A phenylalanine sitting next to a glutamate on a helix is the most distinctive residue of this site. The target is a ubiquitin-like protein from Clupeocephala (possibly just one domain of it), and the binder is an antibody Fv. Every structure and binding outcome here comes from computation, not from experiment.

Target sequence: MTSQRDLDTVNLRLILVSGKTQDFTFSPNDSATDIARHVFENWPAGWEEESVSSPSILRLIFQGRFLHGNVTLGALKLPPGRTTVMHLVARETLPEPNSHGQRNREKTTESSCCLLL

Starting Fv: VH: EVQLLESGPGLVKPSQTLSLTCTVSGGSVSDGTYIWSWIRQHPGKGLEWIGYIYGSGSTNYNPSLKSRVAMSVDTSKNQFSLTLSSVTAADTAVYYCARGGRVYRLFGIWGQGTLVTVSS VL: DIQMTQSPSSLSASVGDRVTIACRASQSVKNRLNWYQQKPGKAPKLLIYAADWLRSGVPSRFSGSGSGTDFTLTISSVRPEDFATYFCQQDYSSVITFGQGTKVDIK

Predicted structure:
Amino acid sequence: MTSQRDLDTVNLRLILVSGKTQDFTFSPNDSATDIARHVFENWPAGWEEESVSSPSILRLIFQGRFLHGNVTLGALKLPPGRTTVMHLVARETLPEPNSHGQRNREKTTESSCCLLL
Amino acid sequence: EVQLLESGPGLVKPSQTLSLTCTVSGGSVSDGTYIWSWIRQHPGKGLEWIGYIYGSGSTNYNPSLKSRVAMSVDTSKNQFSLTLSSVTAADTAVYYCARGGRVYRLFGIWGQGTLVTVSS
Amino acid sequence: DIQMTQSPSSLSASVGDRVTIACRASQSVKNRLNWYQQKPGKAPKLLIYAADWLRSGVPSRFSGSGSGTDFTLTISSVRPEDFATYFCQQDYSSVITFGQGTKVDIK
């Protein structure tokens, strides 16, 4: 029987291009940006070769589509009590001449192409 | 949810060995995602990193202290420890234990700190 | 060892002022520069990592900038709870070093 607390969590399995995986637990209120931040802050053992310079390089792919940074896990209507698989990729972001929120940007501009690692 | 708490004697005599233990709760000292560190702060001054230890027992020490420092982990008690030998008054400081990331050494969780005074 | 030098050592500010703190590394640390806040009697608290990324829960009035050897922490409009000592720290090298701290006092 799933407890009330289990319904308030989302289990993700993140898969790298290399095939490495790691399970993480999140809240339905966590956005794609929050997930990238958390994974960077808690970078798994064994993922050293896939390390990145900042969270802004990390993008999530769910059901073949990039998640926009503001999309929350709750908005995806995921099945409760099941682990959801997503791909985590490193994406090189092209510089933008008119970036807004220069040093306090919480979310990247997503107009660049992806470079698989 | 993960918490760290330092314990040990607050007064140590010169030339003796300072011994401190950090108890981890809400998480595991064996978690390979993290490093377990000791950092000290001299009165009225900045922070000095002493060293860190992995759950496996592998260590990395500040070269300036390496000859006097030993760290260990006790997975059965979920603790990691510091010894600093041949102490002098210059070792008087607040000693913190802290958890850092293994790859990105961000110290996001700290103990409350414990003052150790080295005096006759 | 990579030496981290902060300036100024202390400053006085009024509520609402813009505060800027500098940190210089003796050699490039790329973007591996973190900022901490410490209040008297308390442990340091991580504010910013990777030079300019705010940790979750840190107010947006805090910002970081810089790369290589020169880094800046800015508080755009100081509040009473921001009077504290601030430390930079590099994690580029396996030998961890902190700046000596910058004390921000109320004017």

HC and LC mark the antibody's heavy and light chains, each numbered sequentially, and residues without either label belong to the target. That phenylalanine is Phe40, and its neighbor is Glu41. Arg37, Glu48 and Pro55 also lie in helices, while Asn42, Trp43, Ala45 and Ser51 through Ser54 lie in loops.

The first mutant is HC Y104D, in CDR-H3, where the tyrosine packs against Phe40 and Trp43 and hydrogen-bonds to the Val52 backbone. This edit is predicted to impair binding. Aspartate keeps only the Phe40 contact, and the pose shifts. HC Asp31 reaches Ala45 and HC Thr33 moves onto Trp43 and Trp47, but the contacts with Asn42 and the HC Arg102 salt bridge to Glu48 are lost. A short, charged side chain probably suits this aromatic patch poorly.

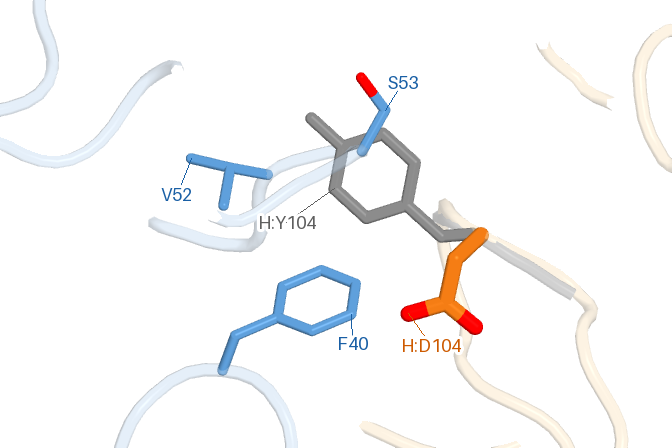
HC Y104D near Phe40, Val52 and Ser53, with the old binder laid onto the new pose, the old side chain gray, the new one orange and target residues blue. Each close-up shows one of several predicted models, with close polar atoms joined by dashes; the text follows the consensus of the predictions, so the two can differ.

Next, HC L106F/LC N31S changes a CDR-H3 leucine resting on Glu41 and a CDR-L1 asparagine that hydrogen-bonds to the Ser53 backbone. The pair is computed to be unfavorable. The phenylalanine lies against both Phe40 and Glu41, whereas the serine has no stable contact. Losing the hydrogen bond may outweigh the added packing, though the two edits cannot be separated here.

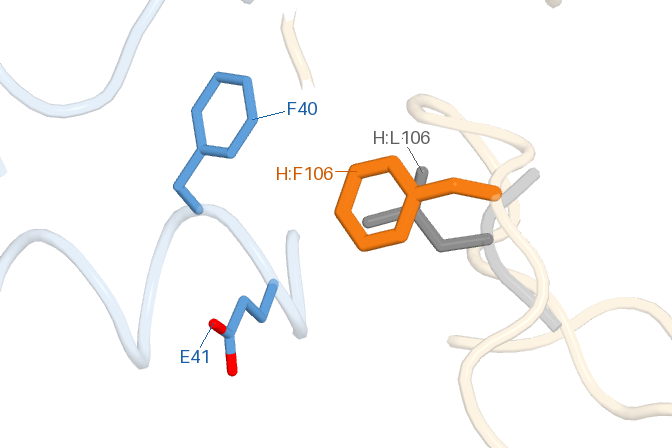
HC L106F with Phe40 and Glu41.

LC N31S/Y49H combines the same asparagine edit with one at a framework tyrosine, which packs against Phe40, Glu41 and Pro55 and hydrogen-bonds to Glu41. The modelled interface deteriorates sharply. No reliable pose emerges, so there are no new contacts to inspect. Disturbing both of these LC hydrogen bonds may be too costly.

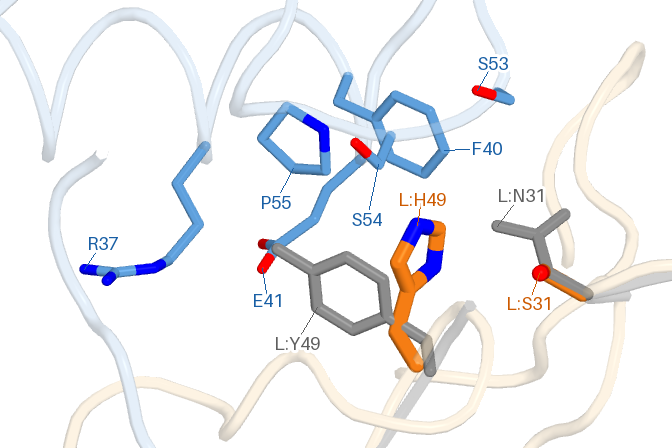
LC N31S/Y49H laid onto the earlier design's pose, near Phe40, Glu41, Ser53 and Pro55.

HC Y104I/LC Y49H replaces the tyrosines on either side of Phe40, one also reaching Trp43 and Val52, the other Glu41 and Pro55. It is predicted to be strongly deleterious, and the Fv cannot be placed with confidence. Isoleucine has no ring or side-chain hydrogen-bond donor, but its share of the damage is unknown.

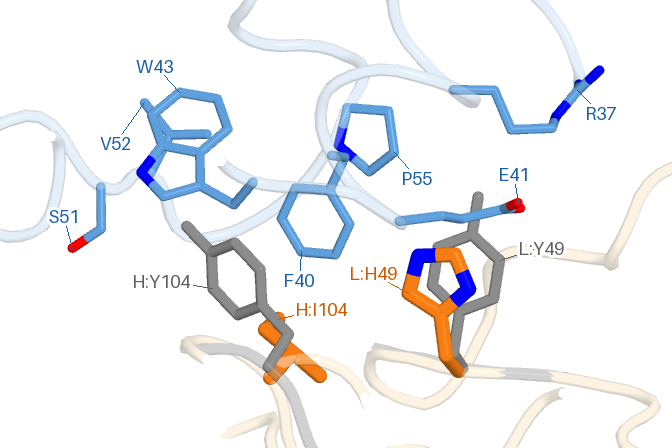
HC Y104I/LC Y49H laid onto the earlier design's pose, near Phe40, Glu41, Trp43, Val52 and Pro55.

In LC N31Q/R55Q, glutamines replace the asparagine bonded to Ser53 and a CDR-L2 arginine that only grazes Glu41. This is computed to be highly unfavorable, with no dependable pose. The longer amide might miss the Ser53 backbone, and a positive charge disappears from beside Glu41. Either could contribute.

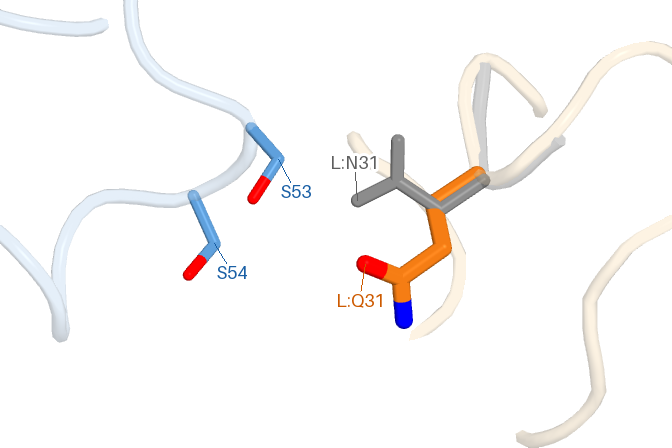
LC N31Q laid onto the earlier design's pose, beside Ser53 and Ser54.

HC Y34I edits the CDR-H1 tyrosine that hydrogen-bonds to Asn42. It is predicted to impair binding severely, leaving the pose uncertain. Isoleucine is shorter and has no hydroxyl, so the likely cost is that polar link, perhaps along with the ring's support of the loop.

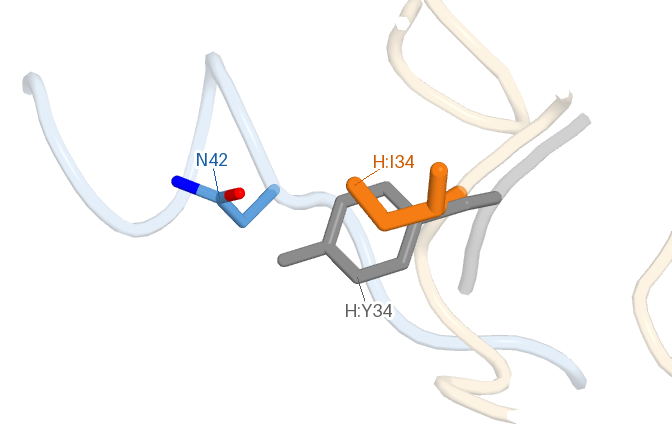
HC Y34I with Asn42.

LC Y49H now appears alone, at the tyrosine spanning Phe40, Glu41 and Pro55. The modelled interface deteriorates badly, and no trustworthy pose is found. Histidine is presumably too short to reproduce both the packing and the hydrogen bond to Glu41. This edit could by itself account for both double mutants that contain it, so they say little about their other edits.

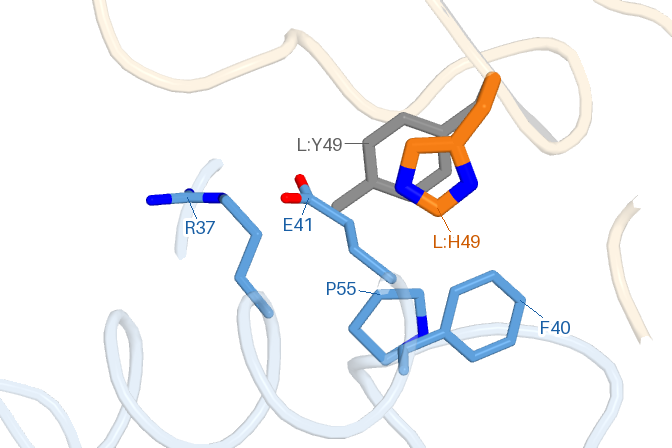
LC Y49H laid onto the earlier design's pose, near Arg37, Phe40, Glu41 and Pro55.

Still working from the starting Fv, HC G32E/LC R55K changes a CDR-H1 glycine that brushes Ala45 and the arginine that grazes Glu41. The pair is predicted to improve binding and becomes the best design so far. The glutamate still only skims Ala45, but the lysine packs against Glu41 and forms a salt bridge with it. That charge pair is the likelier explanation, although neither edit is tested alone.

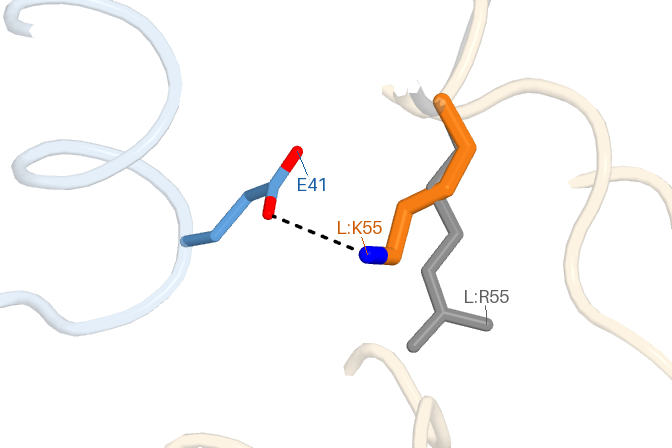
LC R55K with Glu41.

On this new background, LC W53T replaces a CDR-L2 tryptophan lying against Arg37, Pro55 and Ser56. The edit is predicted to be beneficial and is carried forward. Threonine touches only Pro55, while LC Asn31 gains packing against Ser53. Removing the bulky ring may let the light chain settle more comfortably, so a broader footprint is not automatically a better one.

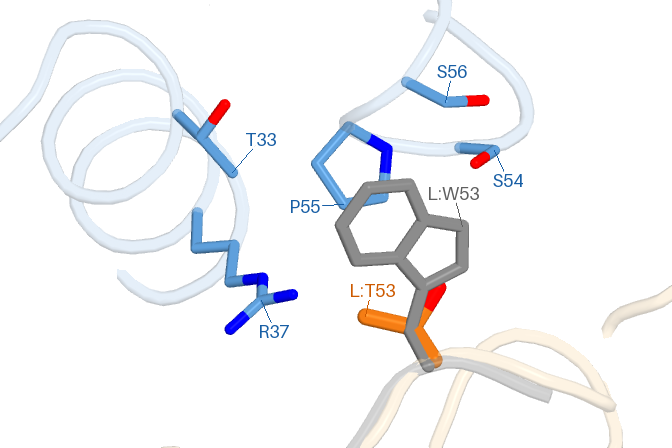
LC W53T with target residues including Arg37, Pro55 and Ser56.

HC L106K puts lysine in place of the leucine resting on Glu41. It is computed to be very unfavorable, and no convincing pose remains. A nearby carboxylate does not guarantee a salt bridge. This position may need nonpolar packing, and Glu41 already has a partner in LC Lys55.

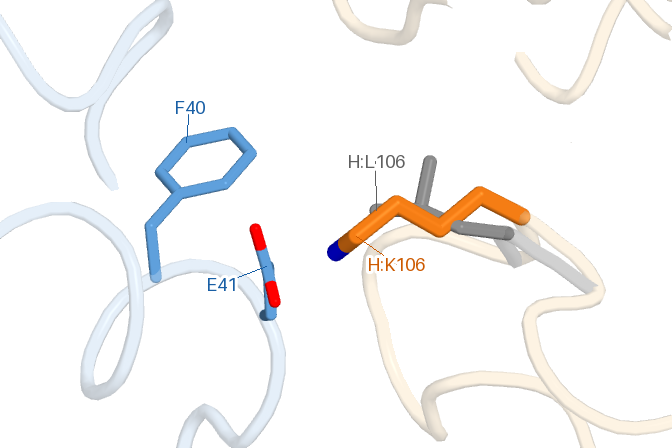
HC L106K laid onto the earlier design's pose, beside Phe40 and Glu41.

HC T33S/L106N changes the same leucine along with a CDR-H1 threonine that packs against Asn42. The mutant is predicted to be severely deleterious, and its placement is unreliable. Serine gives up a methyl group and asparagine makes a nonpolar position polar. The latter fits the lysine result, but the blame cannot be divided.

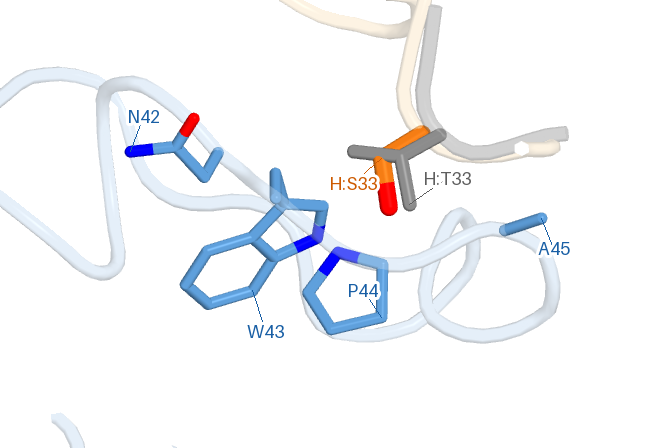
HC T33S laid onto the earlier design's pose, near Asn42, Trp43, Pro44 and Ala45.

HC Y104H returns to the tyrosine that contacts Phe40, Trp43 and the Val52 backbone. The modelled interface improves, making this the best design so far. Histidine preserves those contacts and adds a hydrogen bond to the Phe40 backbone. Its compact ring, with two nitrogens, seems to offer a mix of aromatic packing and backbone bonding that aspartate and isoleucine cannot.

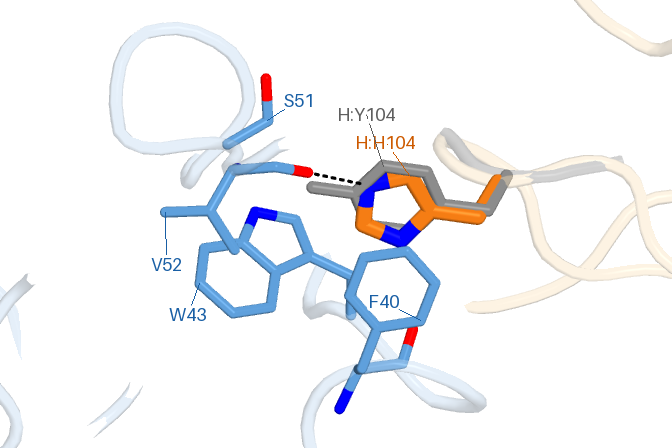
HC Y104H with Phe40, Trp43, Ser51 and Val52.

LC L54I swaps a CDR-L2 leucine that has only marginal contact with Arg37. The edit is predicted to be neutral, so leucine stays. Isoleucine is just as peripheral, which probably explains why the change matters so little.

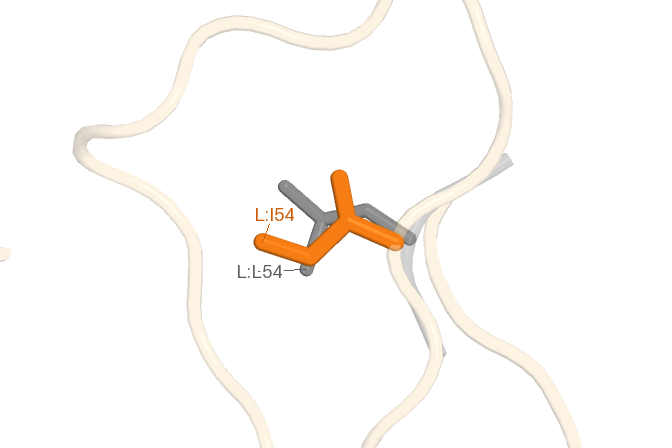
LC L54I, with no target residue close enough to be drawn.

HC L106F/G108I edits two CDR-H3 residues: the leucine, which now only brushes Phe40 and Glu41, and a glycine with no lasting target contact. The combination is computed to be favorable and is kept. The phenylalanine packs against Phe40 and Glu41, and the isoleucine also covers Glu41. Added nonpolar packing is a plausible reason, though neither edit can take sole credit. The result also casts suspicion on LC N31S in the earlier pairing with HC L106F, although the backgrounds differ.

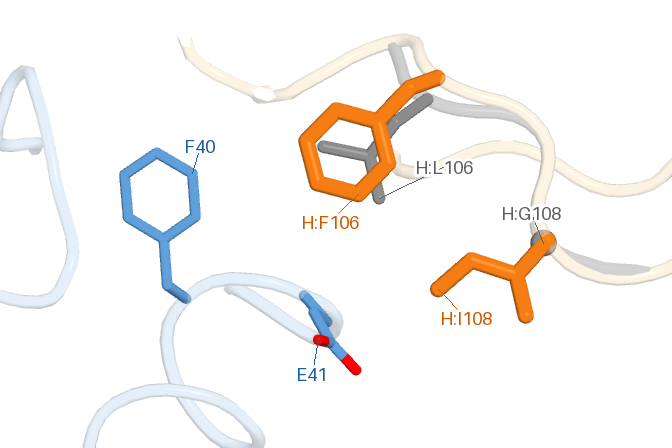
HC L106F/G108I with Phe40 and Glu41.

That mutant is the best overall, carrying HC G32E/Y104H/L106F/G108I and LC W53T/R55K. Its interface is modelled with confidence, and it is predicted to bind far better than the starting Fv.

Final Fv: VH: EVQLLESGPGLVKPSQTLSLTCTVSGGSVSDETYIWSWIRQHPGKGLEWIGYIYGSGSTNYNPSLKSRVAMSVDTSKNQFSLTLSSVTAADTAVYYCARGGRVHRFFIIWGQGTLVTVSS VL: DIQMTQSPSSLSASVGDRVTIACRASQSVKNRLNWYQQKPGKAPKLLIYAADTLKSGVPSRFSGSGSGTDFTLTISSVRPEDFATYFCQQDYSSVITFGQGTKVDIK

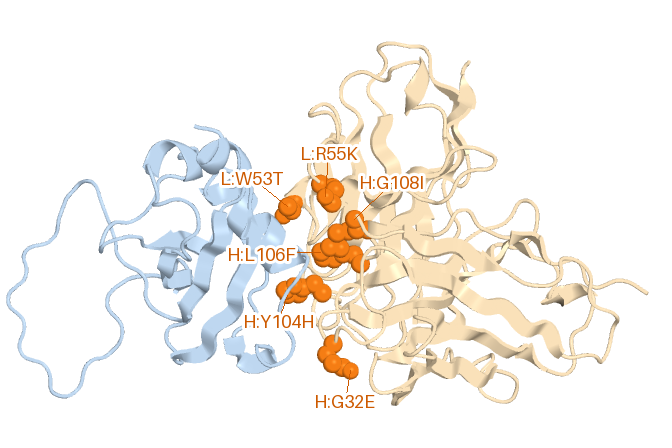
The whole final complex, with the target pale blue, the binder pale orange and side chains that differ from the start as orange spheres.

For this target, the predictions favor a binder that encloses Phe40 and Glu41. Around Phe40, that means rings: histidine at HC 104, which also bonds to the Phe40 and Val52 backbones, tyrosine at LC 49 and probably phenylalanine at HC 106, with LC Ala50 alongside. Glu41 is served by a hydrogen bond from LC Tyr49, a salt bridge from LC Lys55 and nonpolar cover from HC Phe106 and HC Ile108.

At the edges, the predictions favor keeping HC Tyr34 on Asn42 and, less certainly, HC Thr33 beside it and LC Asn31 on the Ser53 backbone. Threonine does better than tryptophan at LC 53, against Pro55. HC Arg102 and HC Val103 contact Glu48 in the final model but are never edited, so their importance is untested. The changes to avoid, by these predictions, are aspartate at HC 104, lysine and possibly other polar residues at HC 106, and shorter replacements for the tyrosines at HC 34 and LC 49.